# Substitutions in a minibinder against a putative pterin-4-alpha-carbinolamine dehydratase

The target is a putative pterin-4-alpha-carbinolamine dehydratase from Candidatus Sysuiplasma superficiale.

Target: MNVPTWELRYLQQNRKLDENEIAQKLASLDGWRIQDGKLSRSFKFAGFEEAIAFIVRIALEIEKIDHHPEMVNEYSTVTFRLTTHKIRNPDGTVSSGISLLDFELASRIDAHFRNYTSG

Starting binder: MKTEPFEAAGEAFVLRSEPVEVDGEPRARLTLRRADRPDDDHILDAIRSSRPLPEITELFAAAVEAARAQ

The predicted pose of the binder on its target:
């Protein structure tokens, strides 16, 4: 496999996106949208246990990334809200925003959900 | 606020459940961390419906087992 490790990809992708870049990336996703400044999508599961299992799987999969999506569970539904809080700006300051890493995580979440439904 | 250690798949965790209010609705904030990590180094931080479940820790343990079985 020639894909970089998560650590290397994190460094390459921890960059804040502007509105045009976000719009371009969103065009390639289904079901994701910007809500309250975060990349957001909801997923429906068969029940509460399945929703929790999904949340835990995502958390364990991305544990080695310093990146913690906001997850909201209402019975059988999980809503992810993705943002990056530690984006290093060129002037050395740190800000929050939507990064390439948020879109990579969104794609991975979609893939996990697709595998859940293809079972 | 409730904190419960557990083991699953040979790994040790701590589940914290804290009552919170979101938009006037009672909910639980769940934080999962590895037992050997500081309190602020969690692997999961999520808001859950406050609907009652008698054994939430067992559900989390089962989820870890299932994730590792793959």
């Amino acid at each position: 496999m020639n894909v970089p490790t998560w650590e290397l990809r994190y460094l390459q992708q921890n960059r804040k996106l502007d509105e045009n870049e976000i719009a371009q990336k969103l065009a390639s996703l289904d079901g994701w949208r910007i809500q309250d400044g975060k990349l957001s999508r909801s997923f429906k599961f068969a029940g509460f246990e399945e929703a929790i299992a999904f949340i835990v799987r995502i958390a364990l999969e991305i544990e080695k990334i310093d990146h913690h999506p906001e997850m909201v569970n209402e019975y059988s539904t999980v809503t992810f809200r993705l943002t990056t809080h530690k984006i290093r700006n060129p002037d050395g300051t740190v800000s929050s925003g939507i990064s390439l890493l948020d879109f990579e995580l969104a794609s991975r979440i979609d893939a996990h959900f697709r595998n859940y439904t293809s079972g | 606020m409730k904190t419960e250690p557990f083991e699953a798949a040979g790994e040790a965790f701590v589940l914290r459940s804290e009552p919170v209010e979101v938009d006037g609705e009672p909910r639980a904030r769940l934080t999962l961390r590895r037992a050997d990590r500081p309190d602020d180094d969690h692997i999961l931080d999520a808001i859950r419906s406050s609907r009652p479940l008698p054994e939430i820790t067992e559900l989390f343990a089962a989820a870890v087992e299932a994730a590792r079985a793959q």

However plausible, the structures and binding effects below are computed predictions, not measurements.

## The binder's helix and edge strand

Trial 1. True or false: would Arg34Lys, Leu59Ser and Ala67Arg together boost the binder's predicted affinity?

Prediction: False; affinity drops sharply, and no reliable complex emerges. In the parent sequence, Arg34 forms a salt bridge with target Glu63, and Leu59 rests against target Phe48 and Glu49. Small, polar serine may cover that patch poorly, though its effect is not isolated.

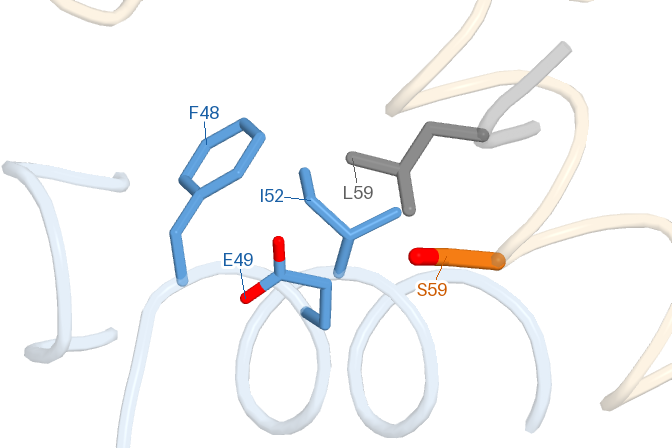
Leu59Ser beside target Phe48, Glu49 and Ile52, with the old side chain gray, the new one orange and target residues blue. The close-ups each come from a single predicted structure, whose polar contacts are dashed; some don't hold up in repeat predictions, and the text doesn't count them.

Trial 2. True or false: would Asp40Arg and Leu59Ile cost the binder some predicted binding?

Prediction: False; binding is retained, and the parent sequence stays. Ile59 keeps leucine's contacts and adds target Ile52, while Arg40 only grazes target Glu63. A new salt bridge from binder Arg51 to target Glu49 may offset lost contacts with target Met71.

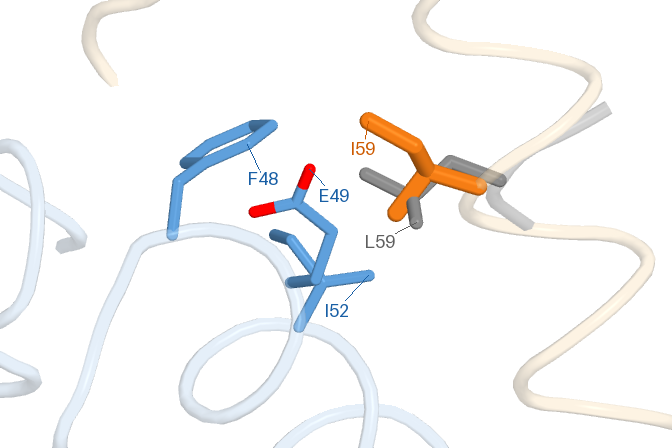
Leu59Ile with target Phe48, Glu49 and Ile52.

Trial 3. Would you estimate that Asp45Leu and Ala46Val improve, impair or maintain binding?

Prediction: They likely maintain it, and neither is kept. Leu45 reaches target Ile55 and Met71, and Val46 makes a backbone hydrogen bond with target Asn73. But the binder shifts and its Leu44 leaves target Ile55 and Ala59, apparently trading one hydrophobic contact for another.

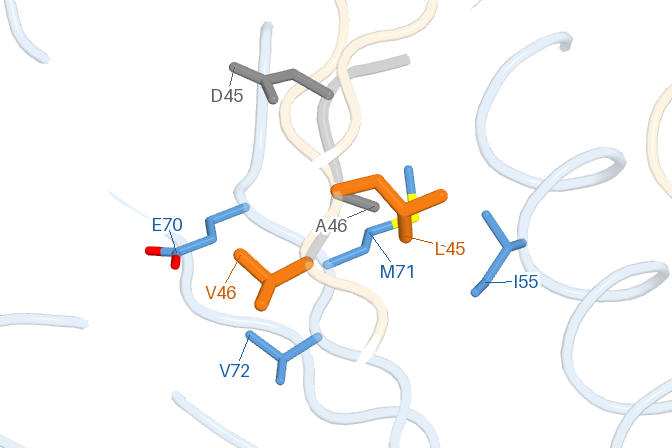
Asp45Leu and Ala46Val with target Ile55, Glu70, Met71 and Val72.

Trial 4. In what direction, if any, would Leu44Ile, Ile47Thr and Arg48Ala move predicted binding?

Prediction: Upward, and this becomes the parent sequence. The binder repositions, with Ile44 against target Ile55 and Met71. Thr47 keeps the backbone bond to target Asn73 and meets Tyr75, while Ala48 gives up arginine's contacts with target Phe48 and Asn73. Isoleucine and threonine both favor strands, which may help pairing with the target's strand, but credit belongs to the set.

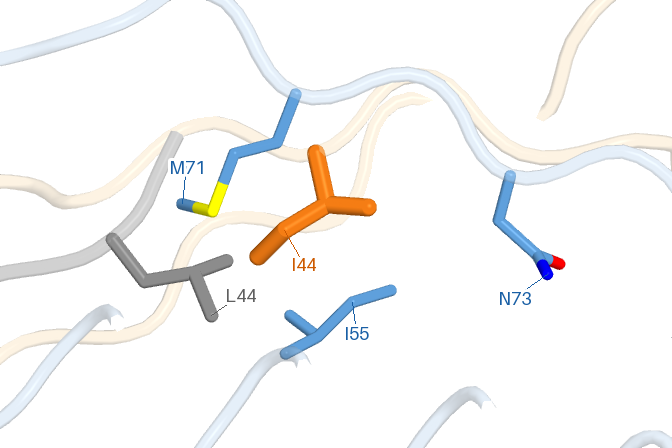
Leu44Ile with target Ile55, Met71 and Asn73, the old binder overlaid on the new pose.

Trial 5. What verdict would you give Asp41Pro and Ala46Val for binding?

Prediction: Neutral; binding is flat, so neither is adopted. Pro41 gains a backbone hydrogen bond to target His68, but Val46 loosens alanine's contact with target Asn73, and binder Arg27 loses its salt bridge to target Glu74.

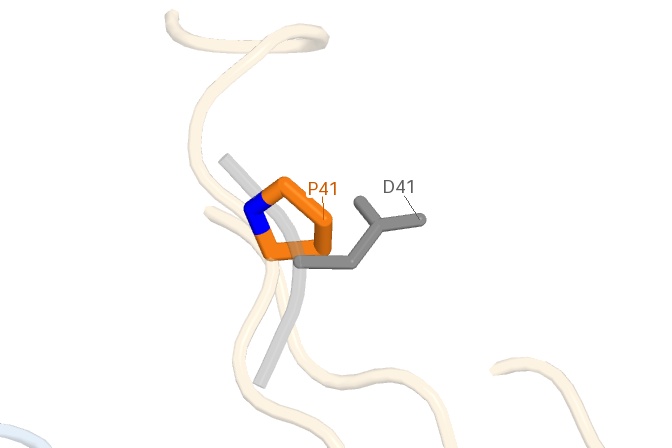
Asp41Pro, with no target residue near enough to draw.

## Hydrophobic contacts and their neighbors

Trial 6. True or false: would Ile56Val, Phe60Asp and Ala66Arg raise predicted affinity?

Prediction: False; affinity falls steeply, with no dependable pose. In the parent sequence, Ile56 touches target Phe48, Phe60 covers target Ile52 and Val56, and Ala66 is peripheral. Aspartate is the likeliest culprit, since burying a charge against hydrocarbon is costly.

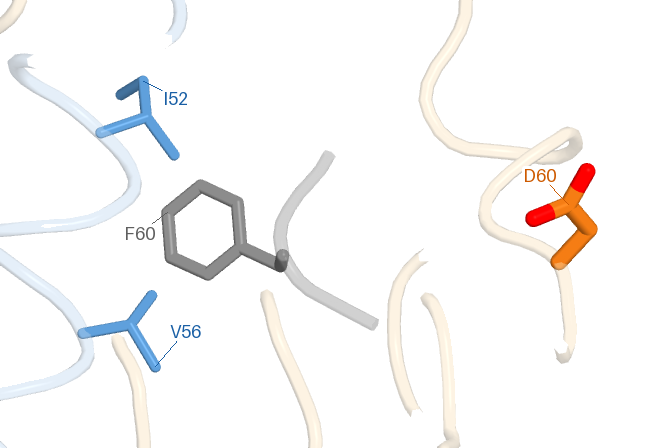
Phe60Asp with target Ile52 and Val56, the variant overlaid on the earlier pose.

Trial 7. True or false: would Arg34Leu, Asp45Glu and Phe60Leu sacrifice some predicted binding?

Prediction: True, binding weakens, and the parent sequence stands. Leu34 cannot form the salt bridge to target Glu63, Glu45 loses the backbone bonds to target Met71 and Asn73, and Leu60 reaches target Ile52 but no longer Val56. Any of these could contribute.

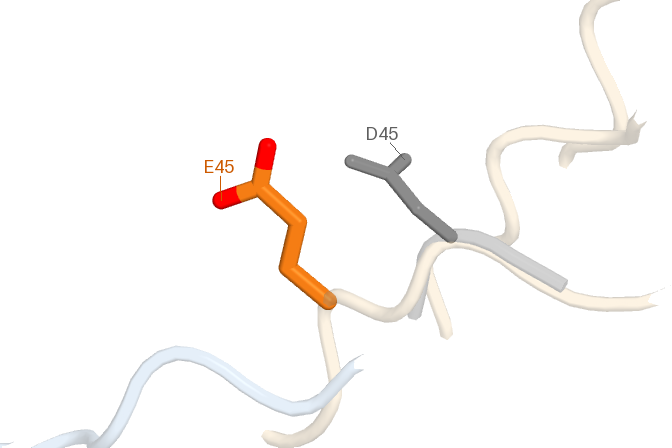
Asp45Glu, the old binder overlaid on the new pose, with no target residue in drawing range.

Trial 8. Do Thr47His, Ile56Phe and Phe60Trp seem likely to improve, impair or maintain binding?

Prediction: They likely impair it severely. His47 leaves target Tyr75 but bonds through its backbone to target Met71 and Asn73, and both larger aromatics keep their predecessors' partners. Binder Arg51 loses its salt bridge to target Glu49. Crowding is possible, but the contacts hardly explain so large a drop.

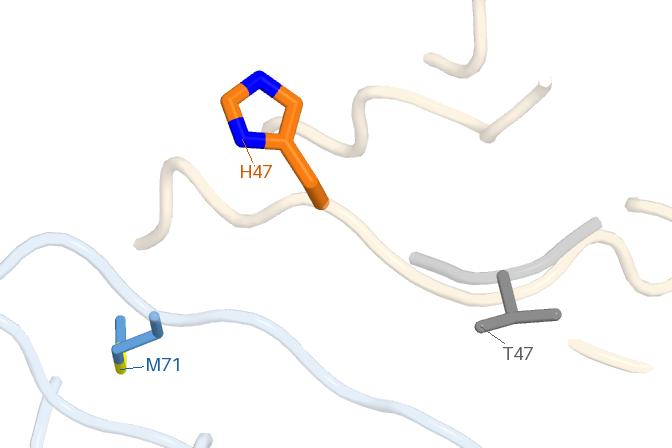
Thr47His with target Met71, the old binder overlaid on the new pose.

Trial 9. Which way, if any, would Ile44Val, Leu59Gly and Arg68Phe move predicted binding?

Prediction: Far downward. Val44 keeps target Ile55 but loses Met71, and Phe68 only brushes target Leu60, where arginine packed. Gly59 abandons target Phe48 and Glu49; lacking a side chain, it probably leaves a gap and may destabilize the binder's helix.

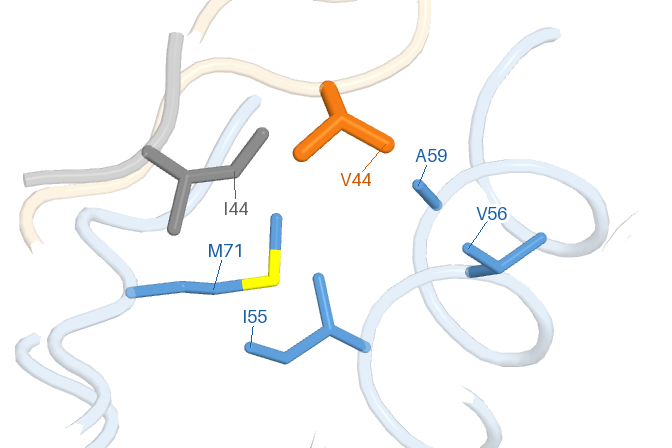
Ile44Val with target Ile55, Val56, Ala59 and Met71, the old binder overlaid on the new pose.

Trial 10. How would you judge Thr47His, Arg51Leu and Val64Glu for binding?

Prediction: Strongly unfavorable; no credible complex forms. Leucine cannot replace Arg51's salt bridge to target Glu49, and Glu64 puts a charge where valine skimmed target Val56. Histidine again replaces the threonine paired with target Asn73, which makes it suspect, though it is never tested alone.

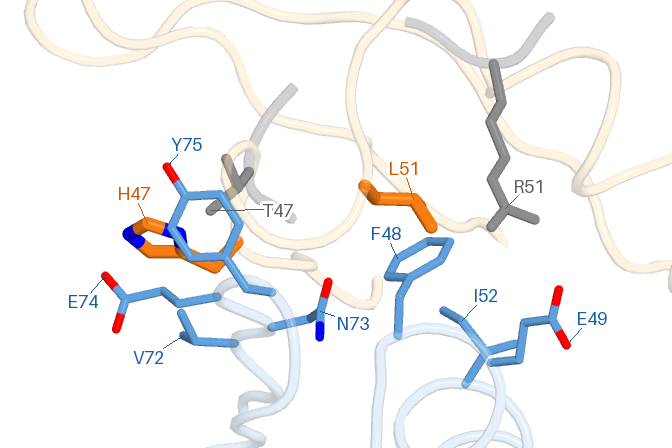
Thr47His and Arg51Leu near target Phe48, Glu49, Ile52 and Val72 through Tyr75, the variant overlaid on the earlier pose.

## Around the target's Arg57, Leu60 and Glu63

Trial 11. True or false: would His42Leu, Leu59Thr and Ala67Val increase predicted affinity?

Prediction: False; affinity stays level, and the parent sequence remains. Leu42 keeps target Ala59 but loses histidine's hydrogen bond to Glu63, while Val67 adds target Leu60. Thr59 contacts target Glu49 and Ile52, suggesting that a branched side chain can suffice here where serine and glycine may not.

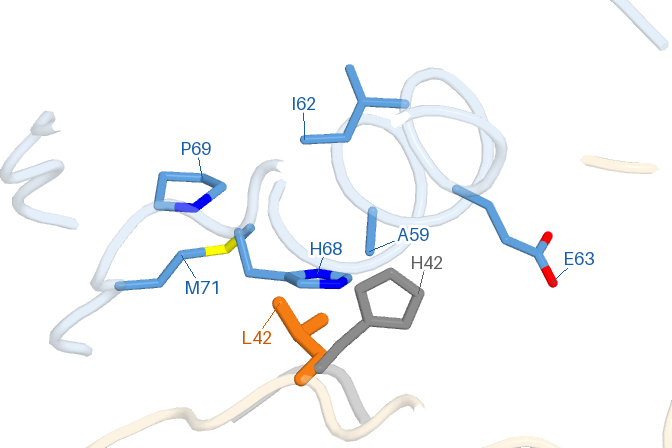
His42Leu with target Ala59, Ile62, Glu63, His68, Pro69 and Met71.

Trial 12. True or false: would Ala63Met, Val64Leu and Arg68Thr cost predicted binding?

Prediction: True, much of it is lost. Met63 keeps alanine's partners, target Ala53 and Val56, and Leu64 packs against target Val56 and Leu60, while Thr68 loses target Leu60. The binder shifts, perhaps because the larger side chains overfill the space between the helices; the contacts alone do not settle it.

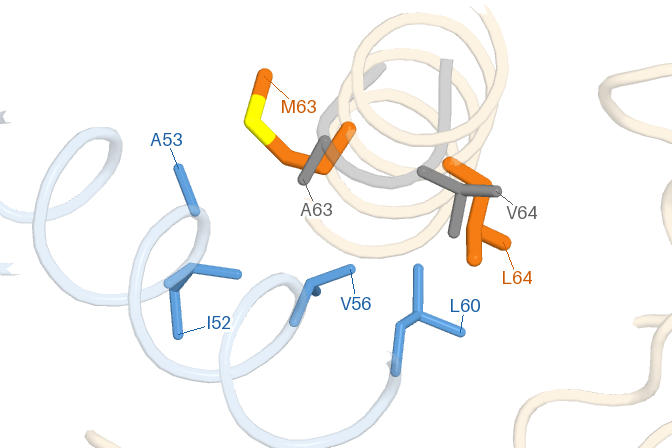
Ala63Met and Val64Leu with target Ile52, Ala53, Val56 and Leu60.

Trial 13. What is your estimate for Ile56Val and Arg68Gln: improved, impaired or maintained binding?

Prediction: Likely maintained, and neither is carried forward. Val56 still meets target Phe48, while Gln68 makes only glancing contact with target Leu60. Arginine thus seems dispensable here, and tolerance of Val56 strengthens the case against Phe60Asp in trial 6.

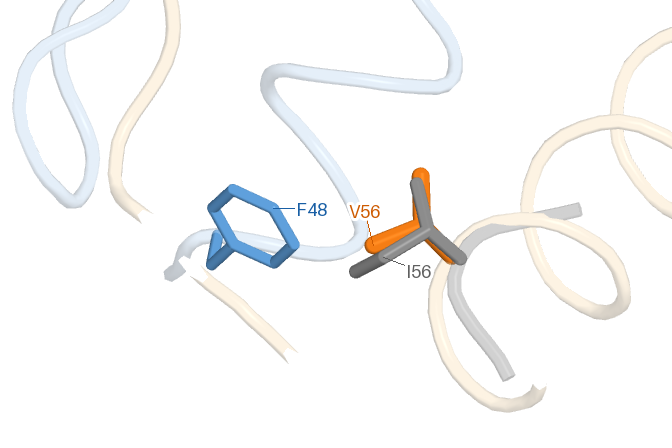
Ile56Val with target Phe48.

Trial 14. In what direction, if any, would Arg34Tyr, His42Trp and Ala67Glu shift predicted binding?

Prediction: No direction; it stays put, as does the parent sequence. Tyr34 replaces the salt bridge to target Glu63 with a hydrogen bond and packing. Glu67 pairs with target Arg57, but Trp42 exchanges target Ala59, Ile62 and Glu63 for His68, possibly canceling any gain.

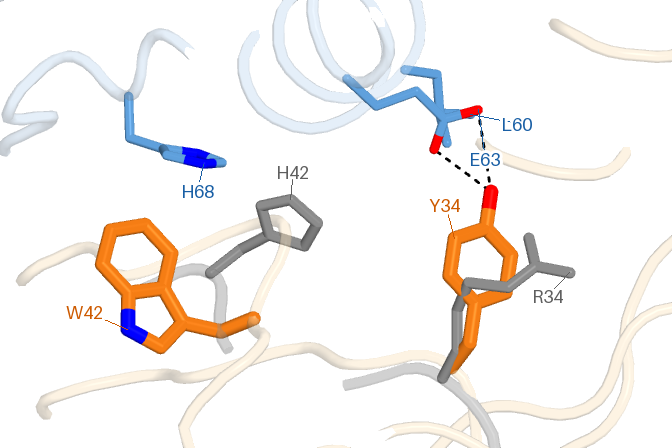
His42Trp and Arg34Tyr with target Leu60, Glu63 and His68, the old binder overlaid on the new pose.

Trial 15. What is your verdict on Arg34Tyr and Ala67Val for binding?

Prediction: Favorable; binding goes up, and both enter the parent sequence. Tyr34 hydrogen-bonds to target Glu63 and lies against it, while Val67 covers target Arg57 and Leu60. The pose shifts, bringing binder Ile44 onto target Val56 and Ala59. Each substitution appeared earlier in a neutral set, so the gain may need both, or their earlier companions may have masked it.

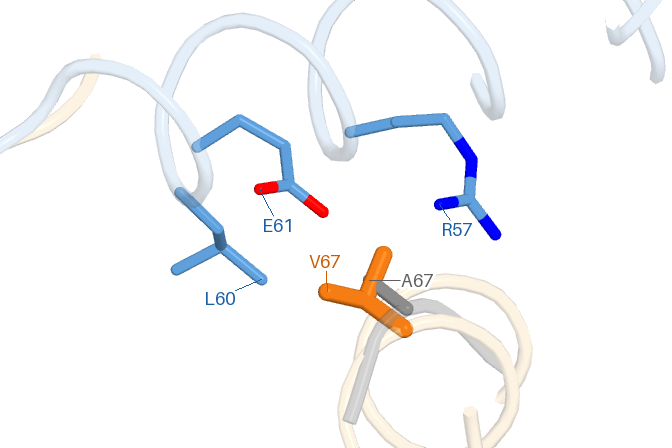
Ala67Val with target Arg57, Leu60 and Glu61.

## The binder's loops

Trial 16. True or false: would Ala48Gln, Ser49Tyr and Gln70Arg boost predicted affinity?

Prediction: False; affinity goes down, and the set is dropped. Gln48 adds contact with target Phe48, but Tyr49 merely leans on target Tyr75, giving up serine's hydrogen bonds to target Asn73 and Tyr75. Arg70 loses glutamine's bonds to target Arg57 and Glu61, possibly repelled by the former.

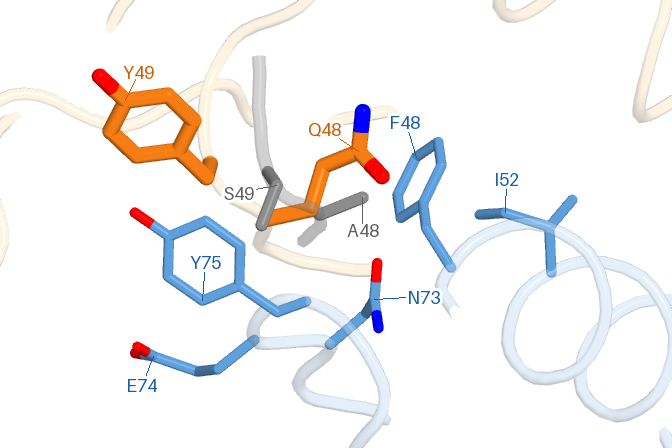
Ser49Tyr and Ala48Gln with target Phe48, Ile52, Asn73, Glu74 and Tyr75.

## What the target wants

The best design comes from trial 15 and carries Arg34Tyr, Leu44Ile, Ile47Thr, Arg48Ala and Ala67Val. It is predicted to bind far better than the start, with a confidently modelled interface.

Final binder: MKTEPFEAAGEAFVLRSEPVEVDGEPRARLTLRYADRPDDDHIIDATASSRPLPEITELFAAAVEAVRAQ

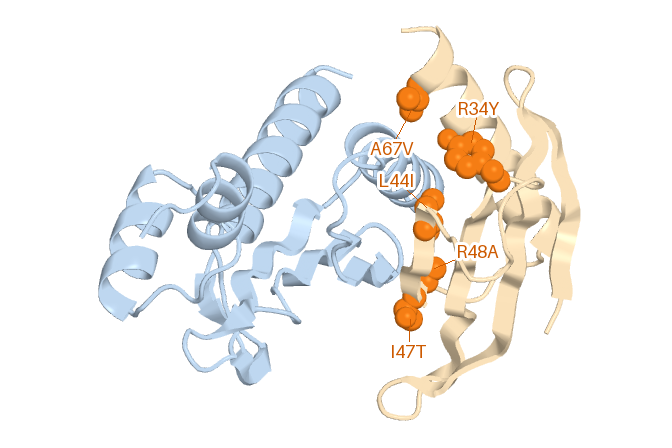
The final complex, target pale blue and binder pale orange, with side chains that differ from the start as orange spheres.

The predictions favor a close hydrophobic fit along the target's helix, from Phe48 to Leu60. On the binder, that means Ile44, isoleucine or valine at 56, leucine or another branched residue at 59, Phe60, small Ala63, and valines at 64 and 67.

They also favor backbone pairing with target Met71 and Asn73, carried by binder Thr47 and Ser49 with alanine between them. At the rim, binder Arg27 meets target Glu74, Tyr34 meets target Glu63, and Gln70 meets target Arg57 and Glu61.

Binder changes to avoid, each judged only in combination, are serine or glycine at 59, replacing Phe60, histidine at 47, tyrosine at 49, charge at 64, and added bulk at both 63 and 64.